The target is the hydrogenase maturation factor HypA from Campylobacter jejuni.

Target sequence: MHELSIVESLIELCEENALNNKAYNVQEIYVKIGRLSGIEVDLFKRCFETFKENSNICKNAKLFIELAPLEILCLKCDQTSILEENVFKCPKCQSIEYKIIQGEDLHLMRLVMK

Starting nanobody, numbered sequentially along its chain: EVQLVESGGGLVQPGGSLRLSCAASGFTFVIVMIGWFRQAPGQEREFVALIKWATGSKDYSDSAKGRFTISRDNAKNTVYLQMNSLKPEDTGVYFCAASTALKNLRAESSYMYWGQGTQVTVSS

The structures and the effects of each mutation are computed predictions, not measurements.

Does F29S+K103S favour or disfavour binding to the target? It is predicted to do neither. Small serines replace an aromatic ring in the binder's CDR1 loop and a long, positive side chain in CDR3. Neither design can be placed reliably on the target, so there are no contacts to compare, and the starting design remains the running best.

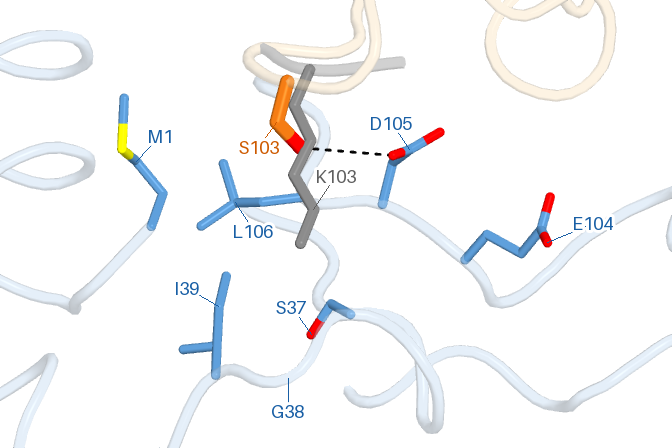
K103S, with the old side chain in gray, the new one in orange and target residues, including Ser37, Asp105 and Leu106, in blue. These views use one predicted model apiece and draw its polar contacts as dashes; the discussion ignores those that don't recur across predictions.

Would you say the V32N+A107R variant binds less or more avidly than the running best? More avidly, by prediction, and it becomes the running best. The binder now takes up a defined position. In CDR1, Asn32 rests against Leu13 on a target helix, while in CDR3, Arg107 forms a salt bridge with Glu104 on a target loop. Arginine offers an acidic partner the reach and charge that alanine lacks, although either mutation could be behind the gain.

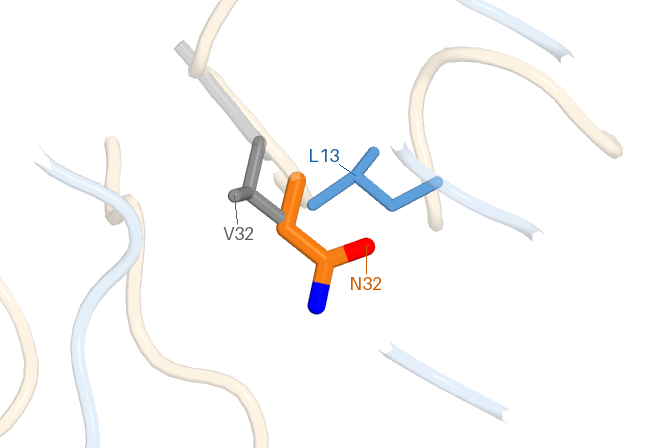
V32N beside target Leu13.

Does the T55G+N104S variant bind more tightly than the running best does? No, it is expected to bind about as tightly, and it is not kept. Binder position 55, in CDR2, only grazes target Glu12 as either threonine or glycine. In CDR3, Ser104 lacks the hydrogen bond that Asn104 makes to the backbone of target Glu104, and Ser110 loses its bond to target Asp105. A new salt bridge from binder Arg72 to target Glu16 may compensate.

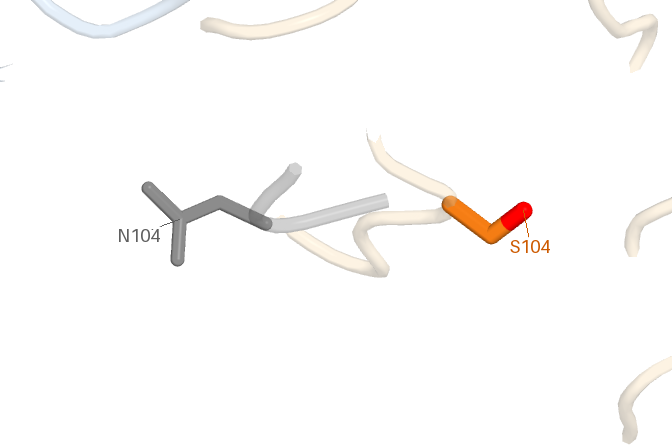
N104S, with the old binder laid onto the new pose and no target residue near enough to draw.

Hypothetically, would V30G+K103S make this binder worse or better? Neither, in the prediction, so the running best stands. Glycine gives up Val30's contact with target Leu108, but neighbouring binder Phe29 moves onto target Leu108, Met109 and Arg110, perhaps filling in. Binder Lys103 hydrogen-bonds to target His2 and the Ser37 backbone; the shorter serine bonds to the target's Leu106 backbone instead, still touching Ile6.

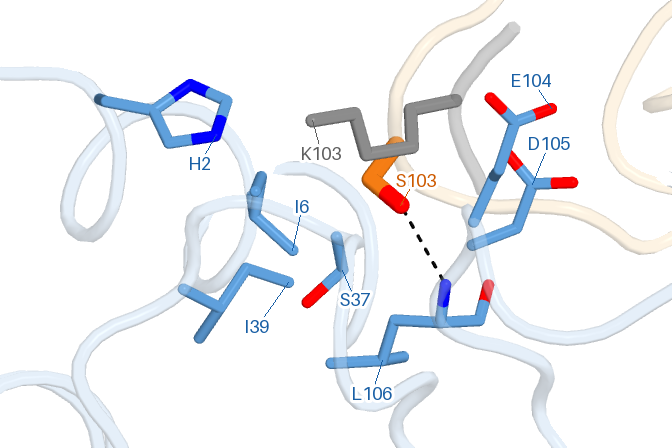
K103S among target His2, Ile6, Ser37, Asp105 and Leu106.

Does T100Q+S109I leave the binder's affinity intact? Yes, predicted affinity is about the same, and the pair is not carried forward. In CDR3, Gln100 loses threonine's hydrogen bond to target His107, but still lies against that residue, keeps the backbone pairing with target Leu108 and adds another bond to that backbone. Ile109 exchanges serine's hydrogen bond to target Glu104 for nonpolar contact with target Ile100 and Ile101. The trades appear to balance.

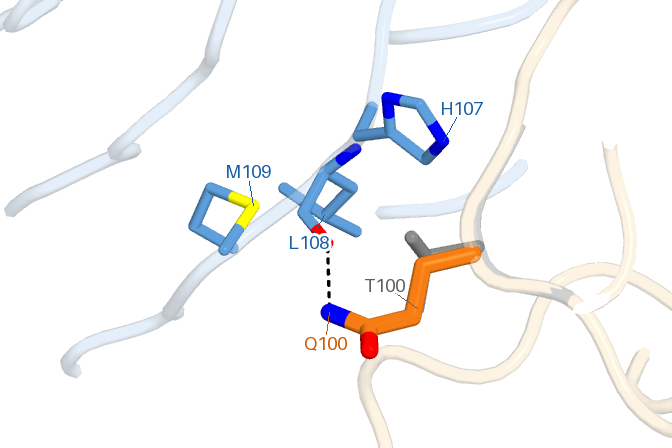
T100Q beside target His107, Leu108 and Met109.

Is binding favoured or disfavoured by K103T+N104S? It is strongly favoured in the prediction, and this variant becomes the running best. Thr103 gives up lysine's bonds to target His2 and Ser37, stays against Ile6, and hydrogen-bonds to both Asp105 and the Leu106 backbone. Ser104 bonds to target Asp105, where asparagine reaches the Glu104 backbone, and binder Arg107 adds a salt bridge to the same aspartate.

Two short hydroxyl side chains and a positive charge now converge on one carboxylate, a plausible source of the gain. In T55G+N104S the same serine finds no lasting partner, so its role seems to depend on the residues around it.

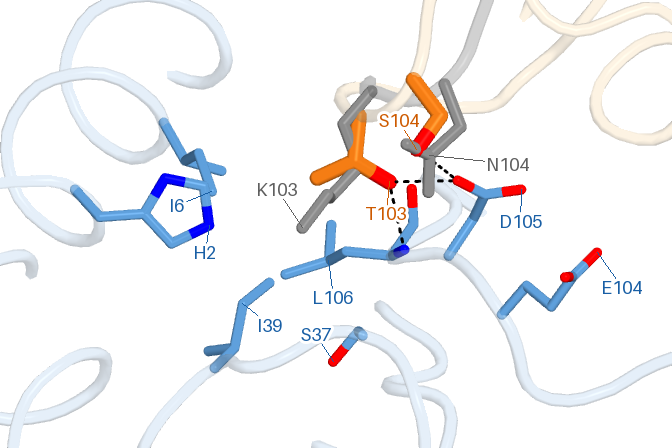
K103T+N104S with target Ile6, Glu104, Asp105 and Leu106 among the residues drawn.

Does the F29L+N32M variant hold the target more tightly than the running best? No, far less tightly as modelled, and it is set aside. Binder Phe29 lies against target Asn21 and Met113, with its backbone bonded to Asn17, whereas leucine only brushes all three. Met32 loses asparagine's contact with target Leu13, although binder Ile31 moves onto it. Binder Thr100 also loses its bond to target His107, so the damage may extend beyond CDR1.

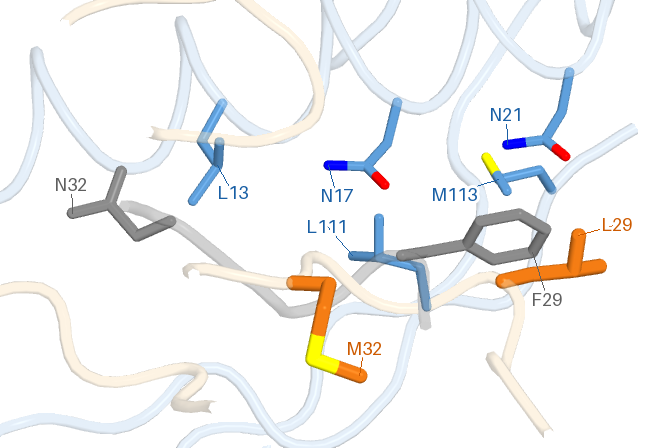
F29L+N32M near target Leu13, Asn17, Asn21 and Met113.

Can you tell whether the V30A+T100L variant binds less or more avidly than the running best? Far less avidly, the prediction says. Alanine gives up Val30's packing against target Leu108, Met109 and Arg110, and binder Phe29 leaves target Asn21 and Met113. Leu100 preserves the backbone pairing with target Leu108 but has no hydroxyl to offer His107. Lost packing and a lost hydrogen bond could both contribute, and neither mutation is kept.

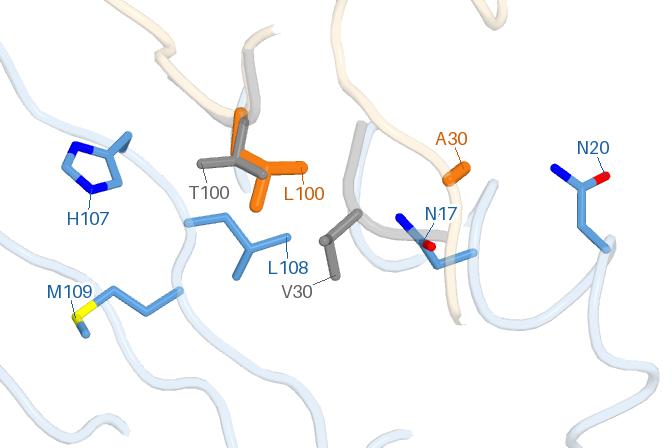
V30A+T100L near target Asn17, His107, Leu108 and Met109, with the old binder laid onto the new pose.

Would F29S+A54S make the binder worse at binding, or better? Neither, as computed, and the running best is unchanged. Ser29 retains the backbone bond to target Asn17 without the ring's contacts with Asn21 and Met113. In CDR2, Ser54 keeps alanine's contact with target Glu16 but not with Leu13. The phenyl ring thus seems dispensable here, though a new salt bridge between binder Glu108 and target Lys99 may hide a cost.

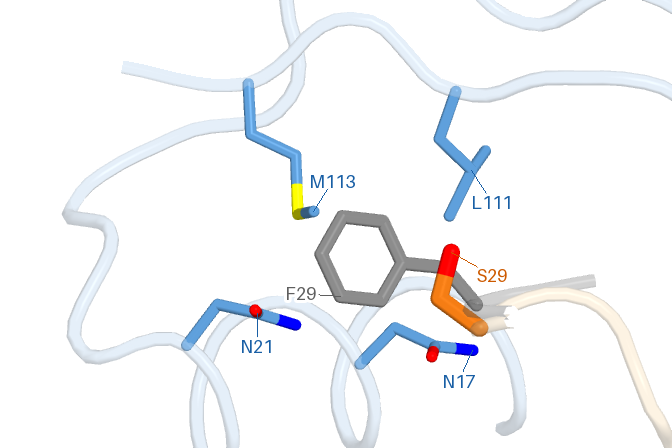
F29S beside target Asn17, Asn21, Leu111 and Met113.

Does affinity survive T100Y+S110N intact? No, predicted affinity drops steeply, and the variant is dropped. Tyr100 keeps the backbone pairing with target Leu108 but loses threonine's bond to His107. Asn110 touches target Asp105 without the hydrogen bond that serine makes, and binder Phe29 shifts away from its usual partners. Both new side chains can form hydrogen bonds in principle, which suggests that their shape and reach suit these sites poorly.

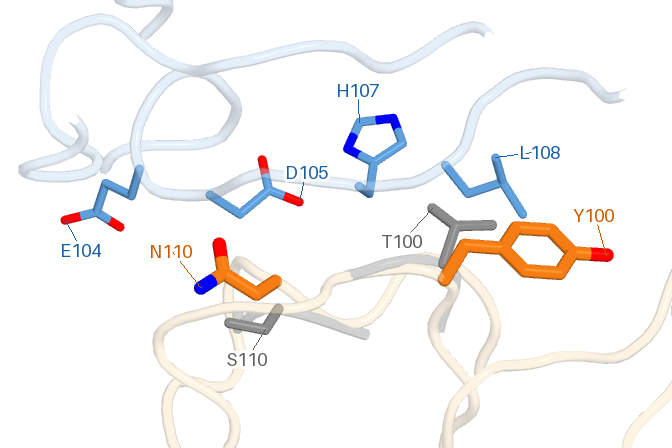
T100Y+S110N beside target Glu104, Asp105, His107 and Leu108.

Does A54S+L102I work for or against binding? Against it, by prediction, so the running best stays. Ser54 trades alanine's contact with target Leu13 for a hydrogen bond to Glu16. In CDR3, Ile102 touches target Ser9, Leu10 and Leu106 and pairs with the Leu106 backbone, just as leucine does. The contacts do not readily explain the loss. Since A54S is tolerated alongside F29S, one possibility is that isoleucine, branching closer to the backbone, fits less comfortably.

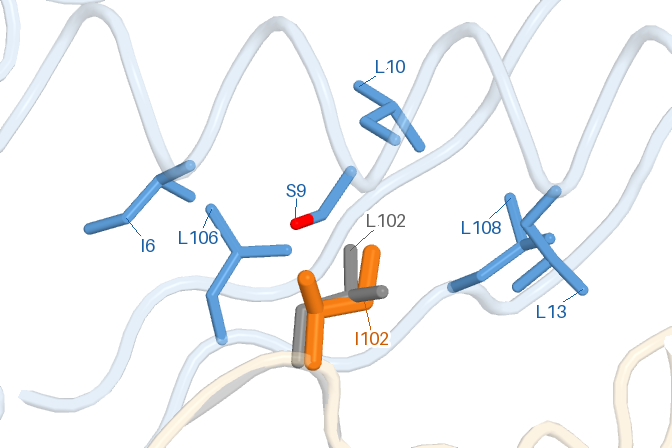
L102I among target Ile6, Ser9, Leu10, Leu13, Leu106 and Leu108.

Would the A54K+S110R variant bind less or more avidly than the running best? Far less avidly in the prediction, with no reliable placement on the target, and it is not kept. In the running best, Ala54 sits against target Leu13 and Glu16, and Ser110 bonds to target Asp105. Positive charges might seem to suit those acidic neighbours, but one or both long side chains may simply lack room.

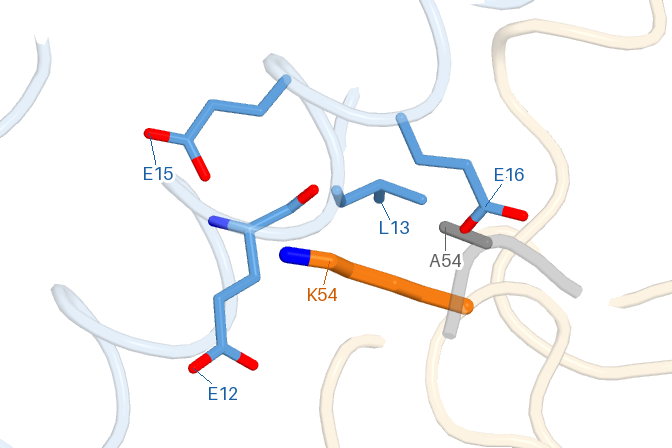
A54K near target Glu12, Leu13, Glu15 and Glu16.

Does the V30Y+T55N variant bind more tightly than the running best? No, it is modelled to bind less tightly, and it is set aside. Locally little is lost: Tyr30 covers target Leu108, Met109 and Arg110 as valine does, and Asn55 adds a hydrogen bond to threonine's contact with target Glu12. The cost may lie in CDR3, where Thr100 loses its backbone pairing with target Leu108 and Ser104 its bond to target Asp105.

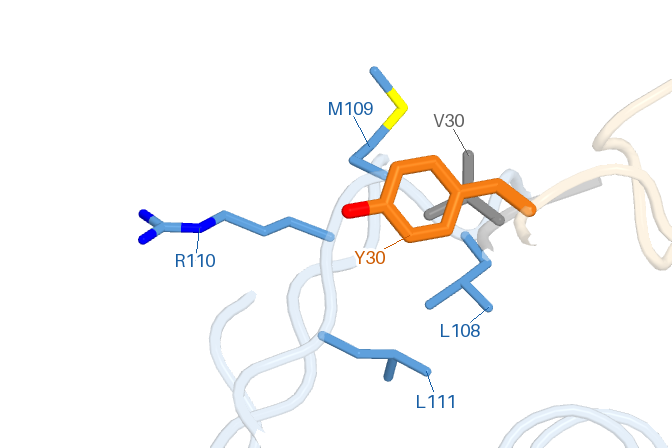
V30Y against target Leu108, Met109, Arg110 and Leu111.

Suppose the binder carries M33V+M112N: is it worse at binding, or better? Slightly better, as predicted, and this becomes the running best. Position 33 in CDR1 has no consistent contact with the target as methionine or valine. In CDR3, Asn112 largely withdraws from target His107, which Met112 lies against, while binder Ala101 gains contact with that histidine. The loop may settle a little better, but the contacts give no firm explanation.

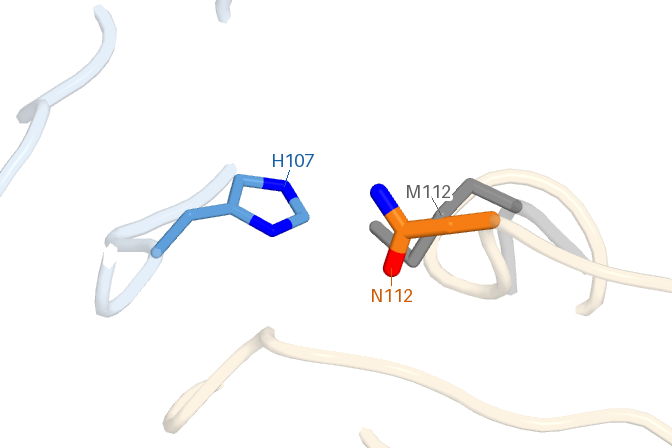
M112N beside target His107.

Is affinity left intact by T55R+T100L? No, computed affinity falls a long way, and the running best stands. Arg55 makes salt bridges with target Glu12 and Glu16, which threonine merely touches. However, Leu100 again lacks the hydrogen bond to target His107, and binder Phe29 loses its hold on target Asn17, Asn21 and Met113. The resemblance to V30A+T100L casts suspicion on the leucine, and new salt bridges are evidently no guarantee of improvement.

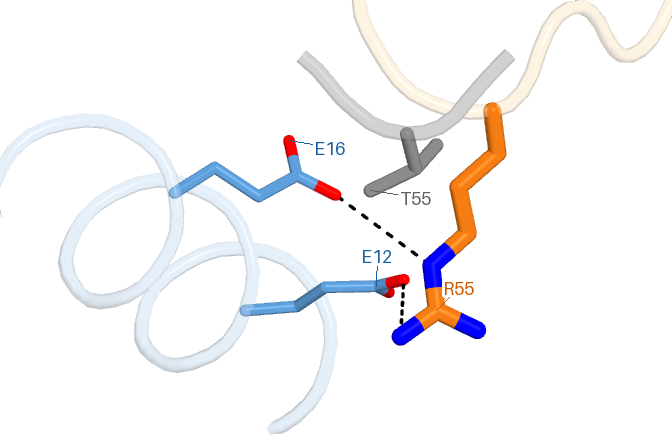
T55R beside target Glu12 and Glu16.

Does T100L+S110R favour binding or disfavour it? It strongly disfavours predicted binding and is not carried forward. The binder has no dependable position, so its new contacts cannot be read. The mutations remove two small hydroxyl side chains, Thr100 bonded to target His107 and Ser110 bonded to target Asp105. Larger replacements probably cannot reproduce that close polar fit.

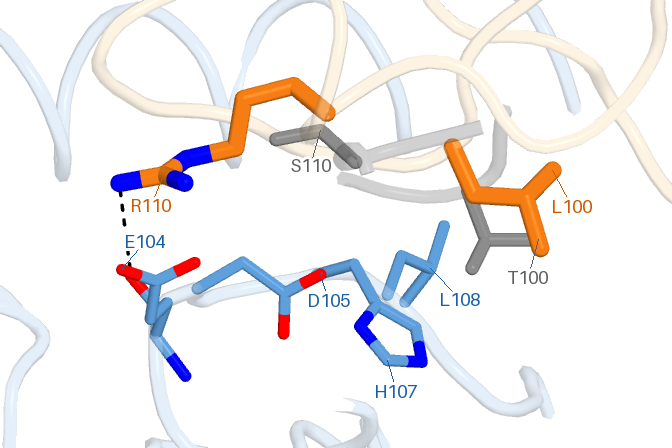
T100L+S110R near target Glu104, Asp105, His107 and Leu108.

Do you expect the A54S+R107D variant to bind less or more avidly than the running best? Far less avidly, according to the prediction, so it is dropped. Ser54 touches target Glu16 much as alanine does. Asp107, though, forfeits arginine's salt bridges with target Glu104 and Asp105 and puts a negative charge close to Glu104. That reversal is the likelier cause, although it is not tested alone and binder Leu102 also loses contact with target Ser9.

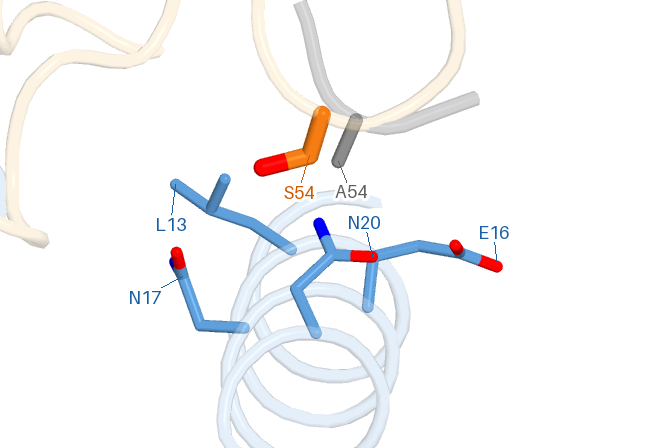
A54S near target Leu13, Glu16, Asn17 and Asn20.

Does the V30A+A101G variant grip the target more tightly than the running best does? No, less tightly as computed, and neither mutation is kept. Ala30 only skims the target, where valine sits against Leu108, Met109 and Arg110. Gly101 retains the backbone bond to target His107 but loses alanine's packing against Asp105 and His107. Both mutations remove nonpolar surface, and glycine may also loosen CDR3.

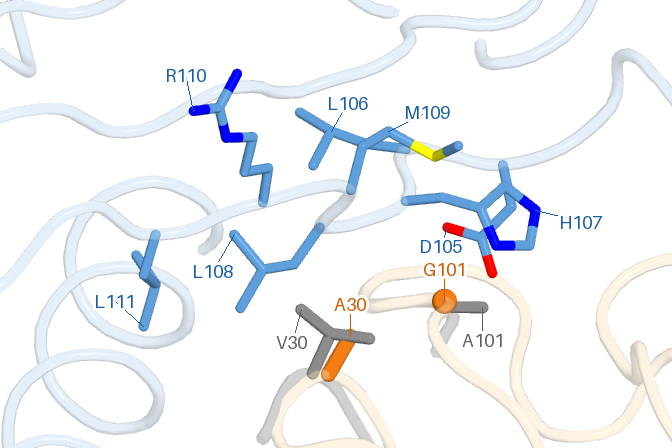
V30A+A101G along the target stretch from Asp105 to Leu111.

Hypothetically, would I31M+N112Y make binding worse or better? Worse, in the prediction, and the running best stays. Position 31 in CDR1 hardly reaches target Leu13 with either side chain. Tyr112 touches and hydrogen-bonds to target Asp105 and His107, much more than asparagine manages. Meanwhile binder Phe29 loses its bond to target Asn17 and its contacts with Asn21 and Met113. That shift may matter, but the contacts do not clearly account for the decline.

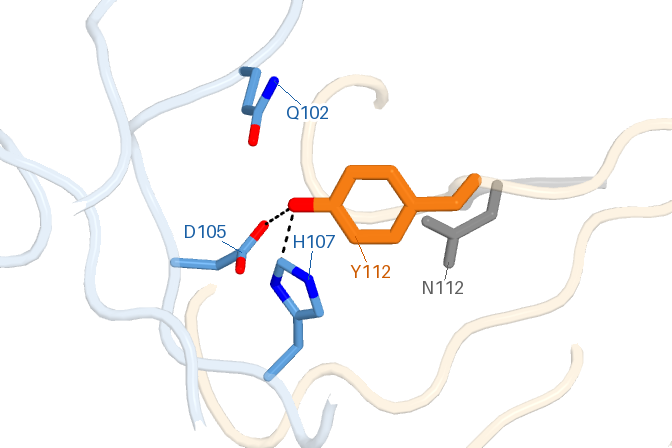
N112Y beside target Gln102, Asp105 and His107.

The best design overall carries V32N+M33V+K103T+N104S+A107R+M112N. It has a confidently modelled interface and is predicted to bind far better than the starting design.

Final sequence: EVQLVESGGGLVQPGGSLRLSCAASGFTFVINVIGWFRQAPGQEREFVALIKWATGSKDYSDSAKGRFTISRDNAKNTVYLQMNSLKPEDTGVYFCAASTALTSLRRESSYNYWGQGTQVTVSS

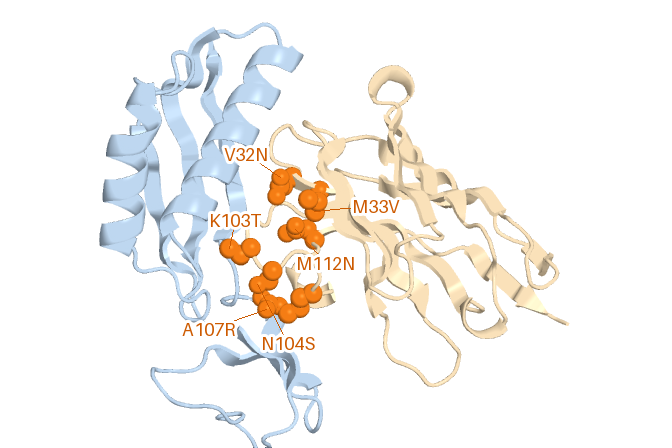
The whole final complex, with the target in pale blue, the binder in pale orange and the side chains that differ from the start as orange spheres.

The predictions favour a binder whose CDR3 runs along the target from Glu104 to Leu108, although paired mutations leave each residue's share uncertain. Binder Thr100 and Leu102 pair their backbones with target Leu108 and Leu106, respectively. Position 100 appears to need a polar side chain that engages target His107: threonine serves and glutamine is tolerated, while every variant with leucine or tyrosine fares far worse. Alanine is preferred at binder position 101, and leucine at 102, where it reaches target Ser9 and Leu10.

The target's acidic Glu104 and Asp105 are best met by short hydroxyl side chains, namely binder Thr103, Ser104 and Ser110, together with the positive Arg107. Binder Ser109 joins this network, though isoleucine is tolerated there.

In CDR1, the favoured design places Val30 against the target strand and Asn32 against target Leu13, while Phe29 can give way to serine in at least one setting. In CDR2, the small Ala54 and Thr55 lie against the target helix bearing Glu12 and Glu16. The predictions argue against a negative charge at binder position 107, bulky residues at 54 or 110, and added contacts that come at the expense of CDR3's hydrogen bonds to target His107 and Leu108.